Refining a Helical Minibinder Against a DUF1090 Protein

The target is a DUF1090 domain-containing protein from Frischella, and the sequence used here may be just one domain of it.

Target sequence: MKKQAIYWVLPLLLQFSFFANANNLTCLGKQETINNQINIAEKMNNHHQLTGLKKALDDVTTHCDNDKLKEKYQNKVKEKLAKLKEKQSDLHEAKLKGEASSKISKQEQKVRKAEKELKKAQDQLNDFYQALQQESH

The site is mostly helical, with one stretch of mixed polar and hydrophobic residues and another rich in lysine. The binder has 63 residues, forming two helices joined by a loop.

Starting design: SIPQIIFDLGQIILKMQDILEDLEDYKDATGDDDDDELDKIIDDLESIIKAANKLYQKLQAAA

Every structure and outcome here is a model's prediction, and none is a laboratory measurement. Each trial makes substitutions in the template, the best binder so far, and is compared with it.

Problem. On the binder's first helix, Gln11 grazes target Gln37 and Leu53. On its second, Asn53 brushes target Asn23, and Gln57 skims target Phe16, Phe19 and Ala20. What do Gln11Met, Asn53Gln and Gln57Asn do together?

Solution. The variant scores above the starting design and becomes the template. Met11 packs against target Gln37 and Leu53, Asn57 rests on target Phe19 and hydrogen-bonds to its backbone, and Gln53 only grazes target Ala22. Firmer contact at 11 and 57 probably helps, though the credit is shared.

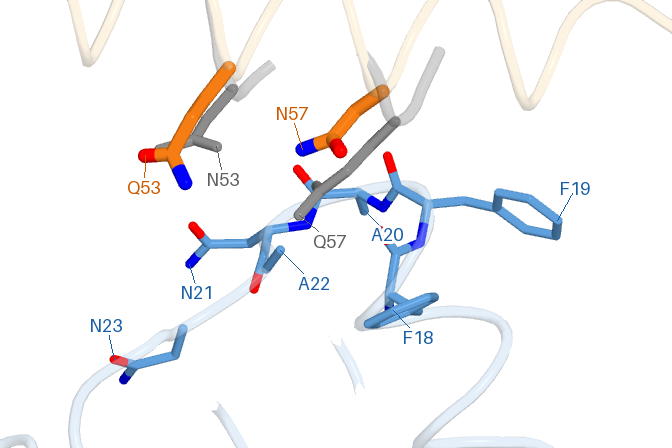
Gln57Asn and Asn53Gln near target Phe19, Ala22 and Asn23, with old side chains gray, new ones orange and target residues blue. The close-ups each come from a single predicted structure, whose polar contacts are dashed; some don't hold up in repeat predictions, and the text doesn't count them.

Problem. Binder Glu21 forms a salt bridge with target Lys72, while Met11 and Asn57 hold the contacts just described. How do Met11Gln, Glu21Leu and Asn57Asp fare?

Solution. They are expected to reduce affinity, so the template stays. All three new side chains make only glancing contact. Leucine cannot pair with a charge, and the lost salt bridge, packing and hydrogen bond may each contribute.

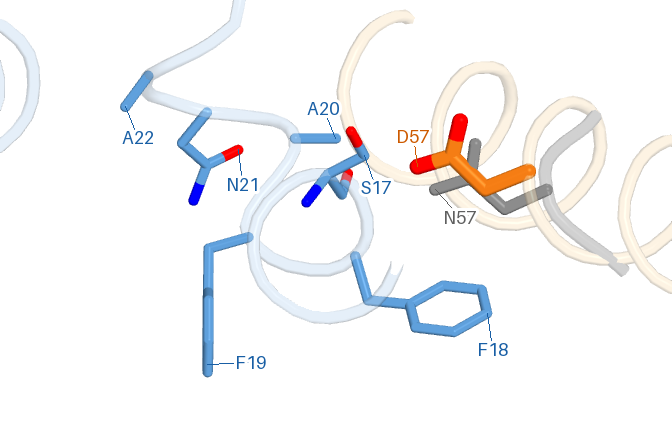
Asn57Asp beside target Ser17, Phe19 and Ala20.

Problem. Binder Gly10 lies just within reach of target Gln37, and Asn57 bonds to target Phe19. What follows from Gly10Arg with Asn57Glu?

Solution. The pair scores far below the template. Arg10 packs on target Gln37, but Glu57 finds no lasting partner, and the hydrogen bonds from binder Tyr56 to target Gln37 and binder Gln60 to target Asn36 disappear. Arginine may crowd a close approach between helices, and a new bridge from binder Asp25 to target Lys76 does not compensate.

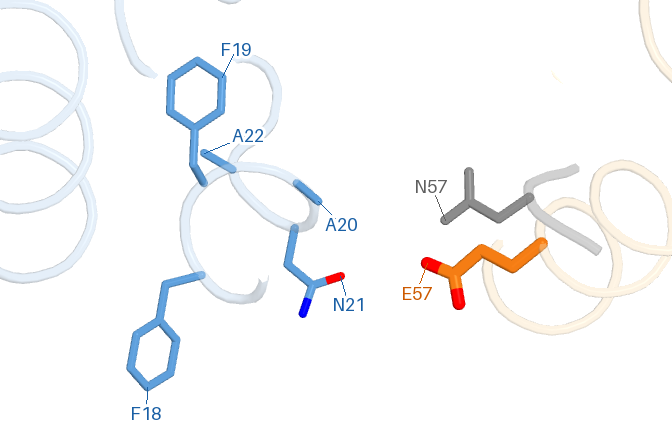
Asn57Glu near target Phe19 and Ala20.

Problem. Binder Phe7 nestles among target Gln37, Ile40, Ala41, Met44, Gln49 and Leu53, with a backbone hydrogen bond to Gln37. Binder Lys27 pairs with target Glu117, and Gln60 bonds to target Asn36. What about Phe7Tyr, Lys27Pro and Gln60Glu?

Solution. This set is predicted to be strongly deleterious. Tyr7 keeps the ring's contacts, but Pro27 and Glu60 lose theirs, the binder shifts, and its bridges to target Lys80 and Lys83 break. Proline disrupts helices and is a plausible culprit, so tyrosine cannot be judged from this.

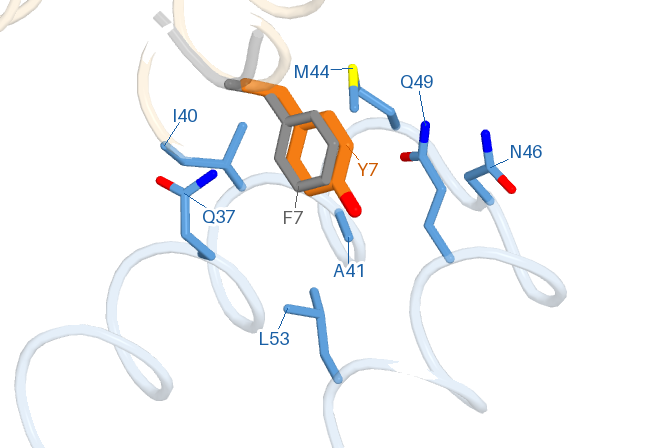
Phe7Tyr among target Gln37, Ile40, Met44 and Leu53.

Problem. Binder Gln17 hydrogen-bonds to target Asn24, Glu46 packs and pairs with target Lys120, and Gln60 bonds to target Asn36. Where do Gln17Asn, Glu46Asp and Gln60Phe lead?

Solution. The design scores below the template. Asn17 keeps its bond and Phe60 settles on target Ile40, but Asp46 scarcely reaches target Lys120, and binder Tyr56 loses its bond to target Asn36. Aspartate has the same charge as glutamate but may be too short here.

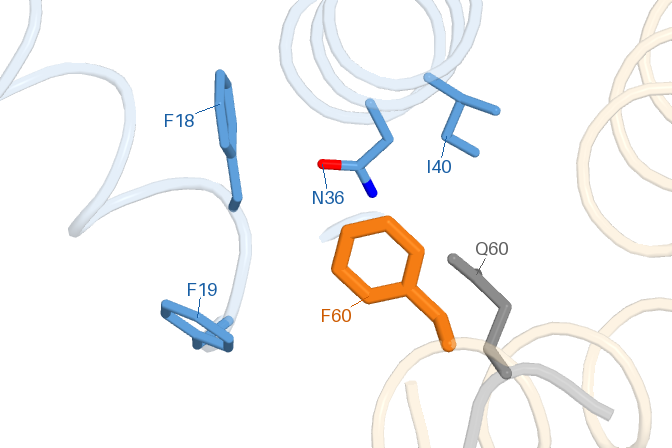
Gln60Phe near target Asn36 and Ile40.

Problem. Binder Lys27 and Glu46 bridge to target Glu117 and Lys120 respectively, and Asn57 holds target Phe19. What is the effect of Lys27Thr, Glu46Tyr and Asn57Gly?

Solution. Affinity is expected to fall. Tyr46 still leans on target Lys120, but both salt bridges are gone, Gly57 hardly meets target Phe19, and binder Phe7 slips off target Met44. Packing seems a poor exchange for charge pairing, though glycine may also loosen the helix.

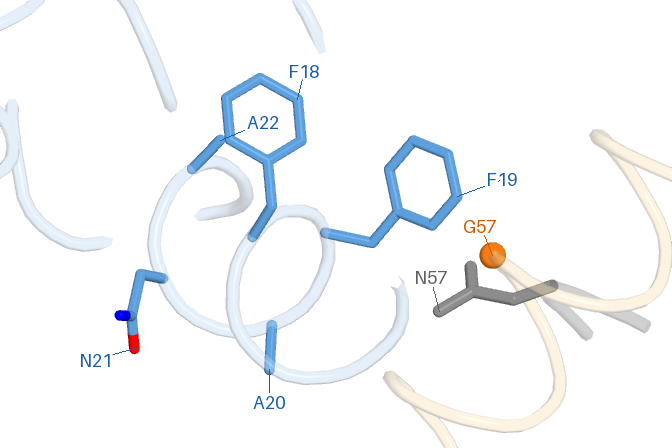
Asn57Gly beside target Phe19.

Problem. Binder Asn57 packs on target Phe19 and bonds to its backbone. What does Asn57His do alone?

Solution. It is predicted to be neutral and is not carried forward. His57 rests on target Asn21 instead, and binder Tyr56 gains contact with target Ile40. The bond to Phe19 thus appears replaceable, at least when other contacts form.

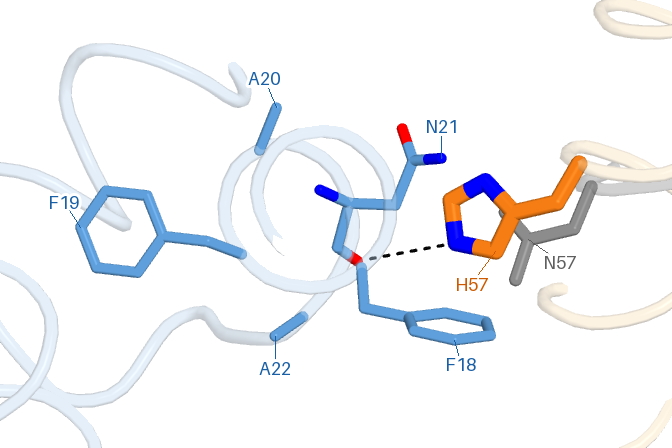
Asn57His near target Phe19 and Asn21.

Problem. Binder Tyr56 hydrogen-bonds to target Asn36 and Gln37, and Gln60 also bonds to that asparagine. How does the binder respond to Tyr56Leu and Gln60Met?

Solution. It scores below the template. Leu56 makes no lasting contact, Met60 turns to target Phe19, and binder Pro3 leaves target Met44. Neither new side chain is a good partner for an amide, which probably weakens this end of the interface.

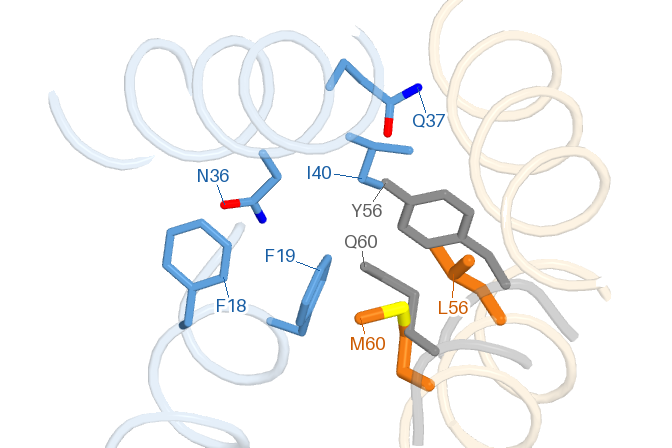
Gln60Met and Tyr56Leu near target Phe19, Asn36 and Gln37.

Problem. Binder Gln17 bonds to target Asn24, while Asp28 pairs with target Lys80 but also lies near target Glu79. What comes of Gln17His and Asp28Gly?

Solution. The variant scores level with the template, which stays. His17 keeps the hydrogen bond and adds packing, while Gly28 loses touch with the target. Removing an attraction and a repulsion together may roughly cancel out.

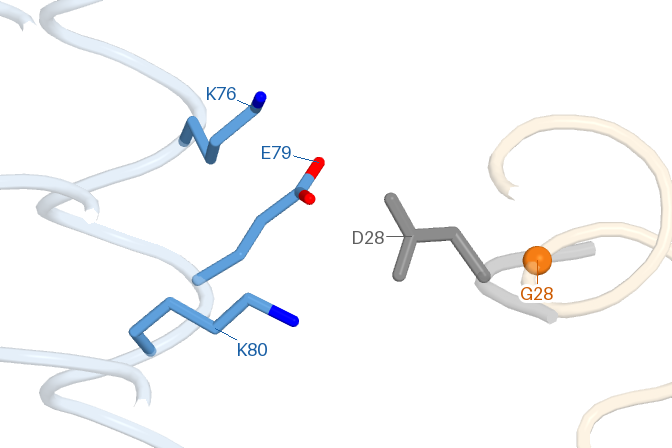
Asp28Gly near target Glu79 and Lys80.

Problem. Binder Phe7 and Met11 both cover target Gln37 and Leu53, and Asn57 sits on target Phe19. What happens with Phe7Ser, Met11Gln and Asn57Gln?

Solution. A large reduction in affinity is expected. The binder can no longer be placed reliably, so new contacts cannot be read. Positions 11 and 57 merely return to their starting residues, which casts suspicion on serine, too small and polar to fill the ring's place.

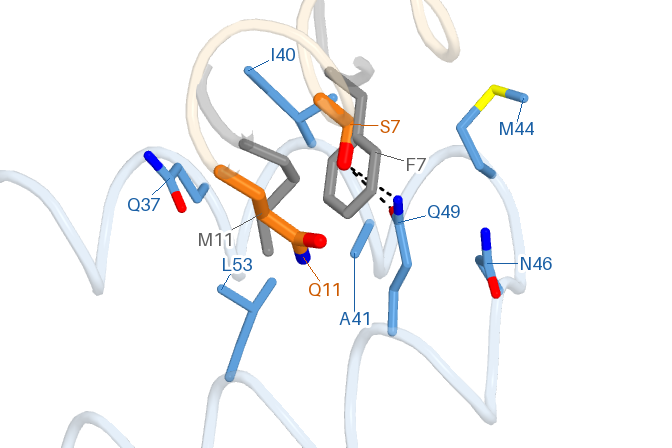
Phe7Ser and Met11Gln with target Gln37, Ile40, Met44 and Leu53.

Problem. Binder Phe7 fills the hollow around target Ala41, Glu21 pairs with target Lys72, and Asn57 bonds to target Phe19. What do Phe7His, Glu21Arg and Asn57Leu bring?

Solution. They score far below the template, and the binder's position is uncertain. Histidine is more polar than phenylalanine, and arginine would put a positive charge near a lysine. Either could be responsible, as could the change at 57.

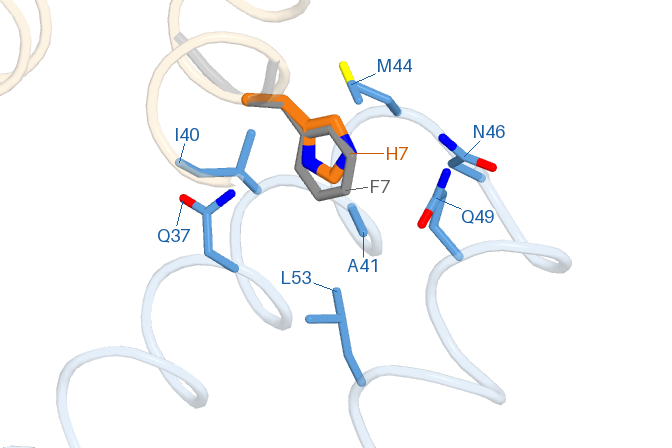
Phe7His, laid onto the template's pose, among target Gln37, Ile40, Ala41 and Met44.

Problem. Binder Met11 packs on target Gln37 and Leu53, while Tyr56 and Gln60 share target Asn36, with Tyr56 also bonding to Gln37. How do Met11Gln, Tyr56Phe and Gln60Lys compare?

Solution. The combination is predicted to be deleterious. Gln11 hydrogen-bonds to target Gln37 but gives up the packing, Phe56 only brushes that residue, and Lys60 has no stable partner. One new bond apparently cannot offset losing methionine's nonpolar surface, tyrosine's hydroxyl and the amide at 60.

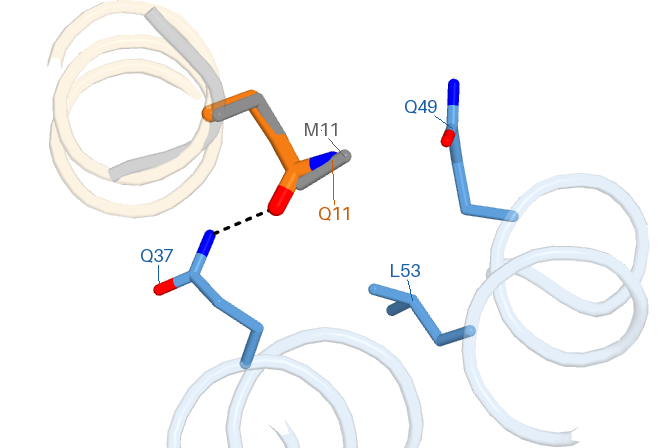
Met11Gln beside target Gln37, Gln49 and Leu53.

Problem. Binder Gly10 skims target Gln37, and Asp43 forms a salt bridge with target Lys116. What results from Gly10Leu and Asp43Asn?

Solution. The pair is expected to reduce affinity sharply, and no dependable binding arrangement emerges. Both arginine and leucine at 10 now accompany large losses, suggesting little room there. Neither is tested alone, however, and removing the charge at 43 may also matter.

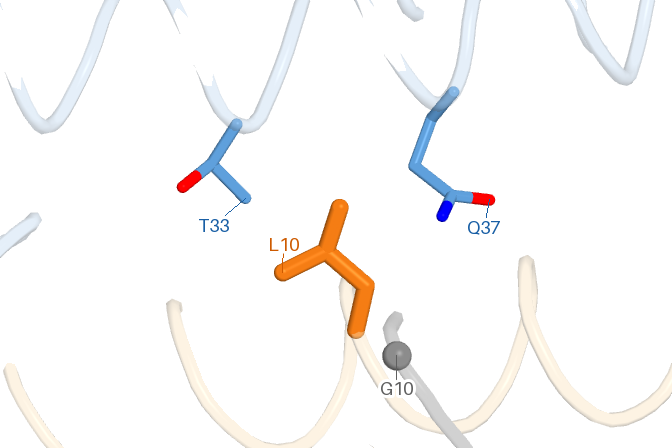
Gly10Leu facing target Thr33 and Gln37.

Problem. Binder Leu14 packs against target Thr33. What does Leu14Met do by itself?

Solution. It is predicted to be beneficial, and Met14 joins the template. Methionine keeps the contact with target Thr33, and binder Ile6 now packs on target Ile40. An unbranched, flexible side chain may let the helix settle more snugly. Binder Tyr56 and Gln60 both release target Asn36, so those bonds appear dispensable.

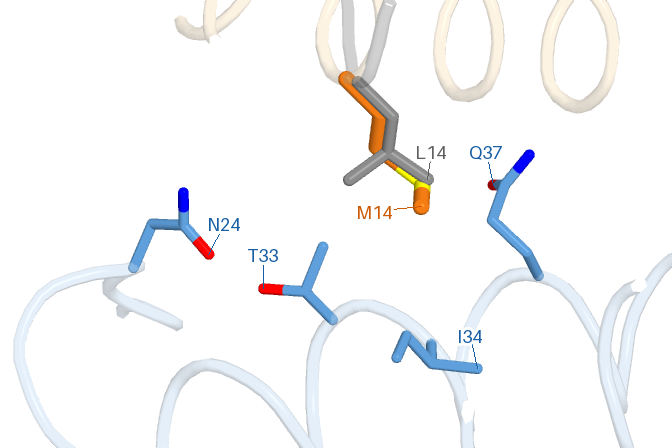
Leu14Met near target Asn24, Thr33, Ile34 and Gln37.

Problem. Binder Phe7 spans the patch from target Gln37 to Leu53, and Met14 lies on target Thr33. How do Phe7Ile and Met14Thr turn out?

Solution. They score far below the template. Ile7 reaches only target Ile40, Ala41 and Met44, Thr14 loses contact, and binder Met11 and Tyr56 let go of target Gln37. Binder Gln4 and Asp8 gain hydrogen bonds to target Gln49, but these seem unable to replace the packing of larger side chains.

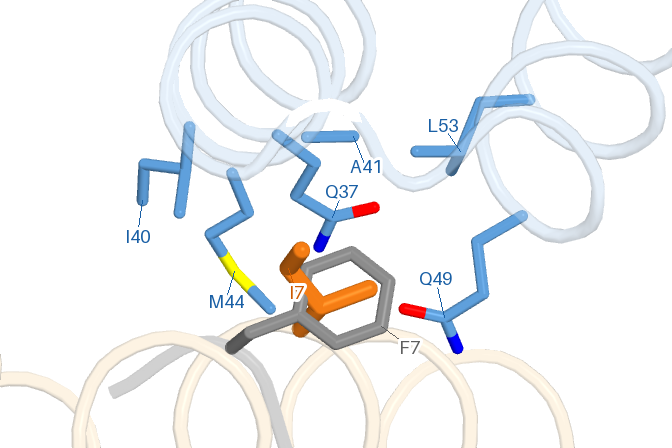
Phe7Ile among target Ile40, Ala41, Met44 and Leu53.

Problem. Binder Pro3 packs on target Met44, while Ile5 has no regular contact with the target. What is the effect of Pro3Leu and Ile5Val?

Solution. Together they are expected to enhance affinity, and both enter the template. Leu3 packs on the same methionine and Val5 stays out of contact, so the contacts do not explain the gain. Leucine might offer a better nonpolar fit, but the substitutions are not separated.

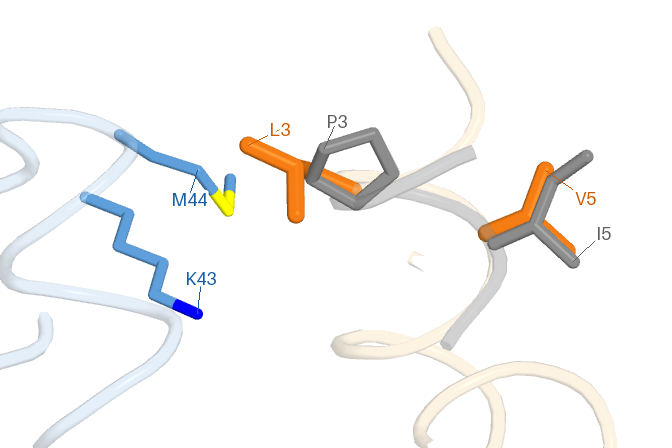
Pro3Leu and Ile5Val near target Lys43 and Met44.

Problem. Binder Ile2 has no lasting target partner, and Gln17 packs and hydrogen-bonds with target Asn24. What do Ile2Leu and Gln17Asn do?

Solution. The pair is predicted to be neutral, leaving the template unchanged. Leu2 remains out of contact, and Asn17 only grazes target Asn24, suggesting that this contact contributes little.

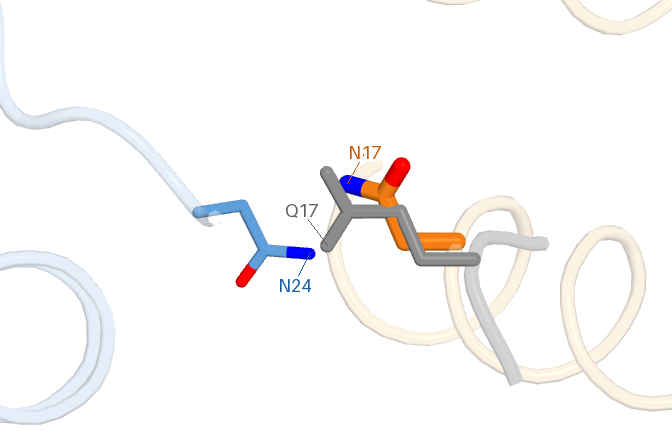
Gln17Asn beside target Asn24.

The best design carries Pro3Leu, Ile5Val, Gln11Met, Leu14Met, Asn53Gln and Gln57Asn. It scores far above the start, and its interface is predicted with confidence.

Final design: SILQVIFDLGMIIMKMQDILEDLEDYKDATGDDDDDELDKIIDDLESIIKAAQKLYNKLQAAA

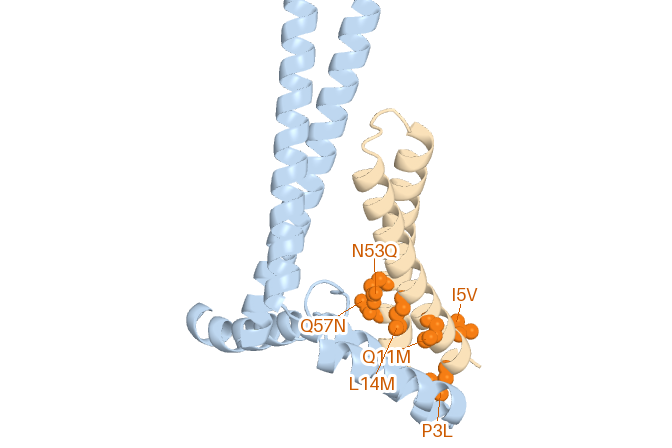
The final complex, target pale blue and binder pale orange, with side chains that differ from the start as orange spheres.

For this target, the predictions favor a nonpolar stripe on the binder's first helix. Its center is Phe7, a large ring among target Gln37, Ile40, Ala41, Met44 and Leu53. Around it, binder Leu3 meets target Met44, Ile6 meets Ile40, Met11 meets Gln37 and Leu53, and Met14 meets Thr33. Binder position 10 seems best left as glycine, and Tyr56 supplies a hydroxyl for target Gln37.

Along the lysine-rich stretch, the predictions favor acidic side chains long enough to reach. Binder Glu21 pairs with target Lys72, Glu24 and Glu46 with Lys120, Asp39 with Lys113 and Asp43 with Lys116, while binder Lys27 complements target Glu117. Binder positions 17, 28 and 57 appear to tolerate some change.

The predictions disfavor smaller or more polar residues at 7, bulk at 10, proline in mid-helix, and lost or reversed charges at 21, 27, 43 and 46. These cautions all come from combined substitutions, so each is an inference.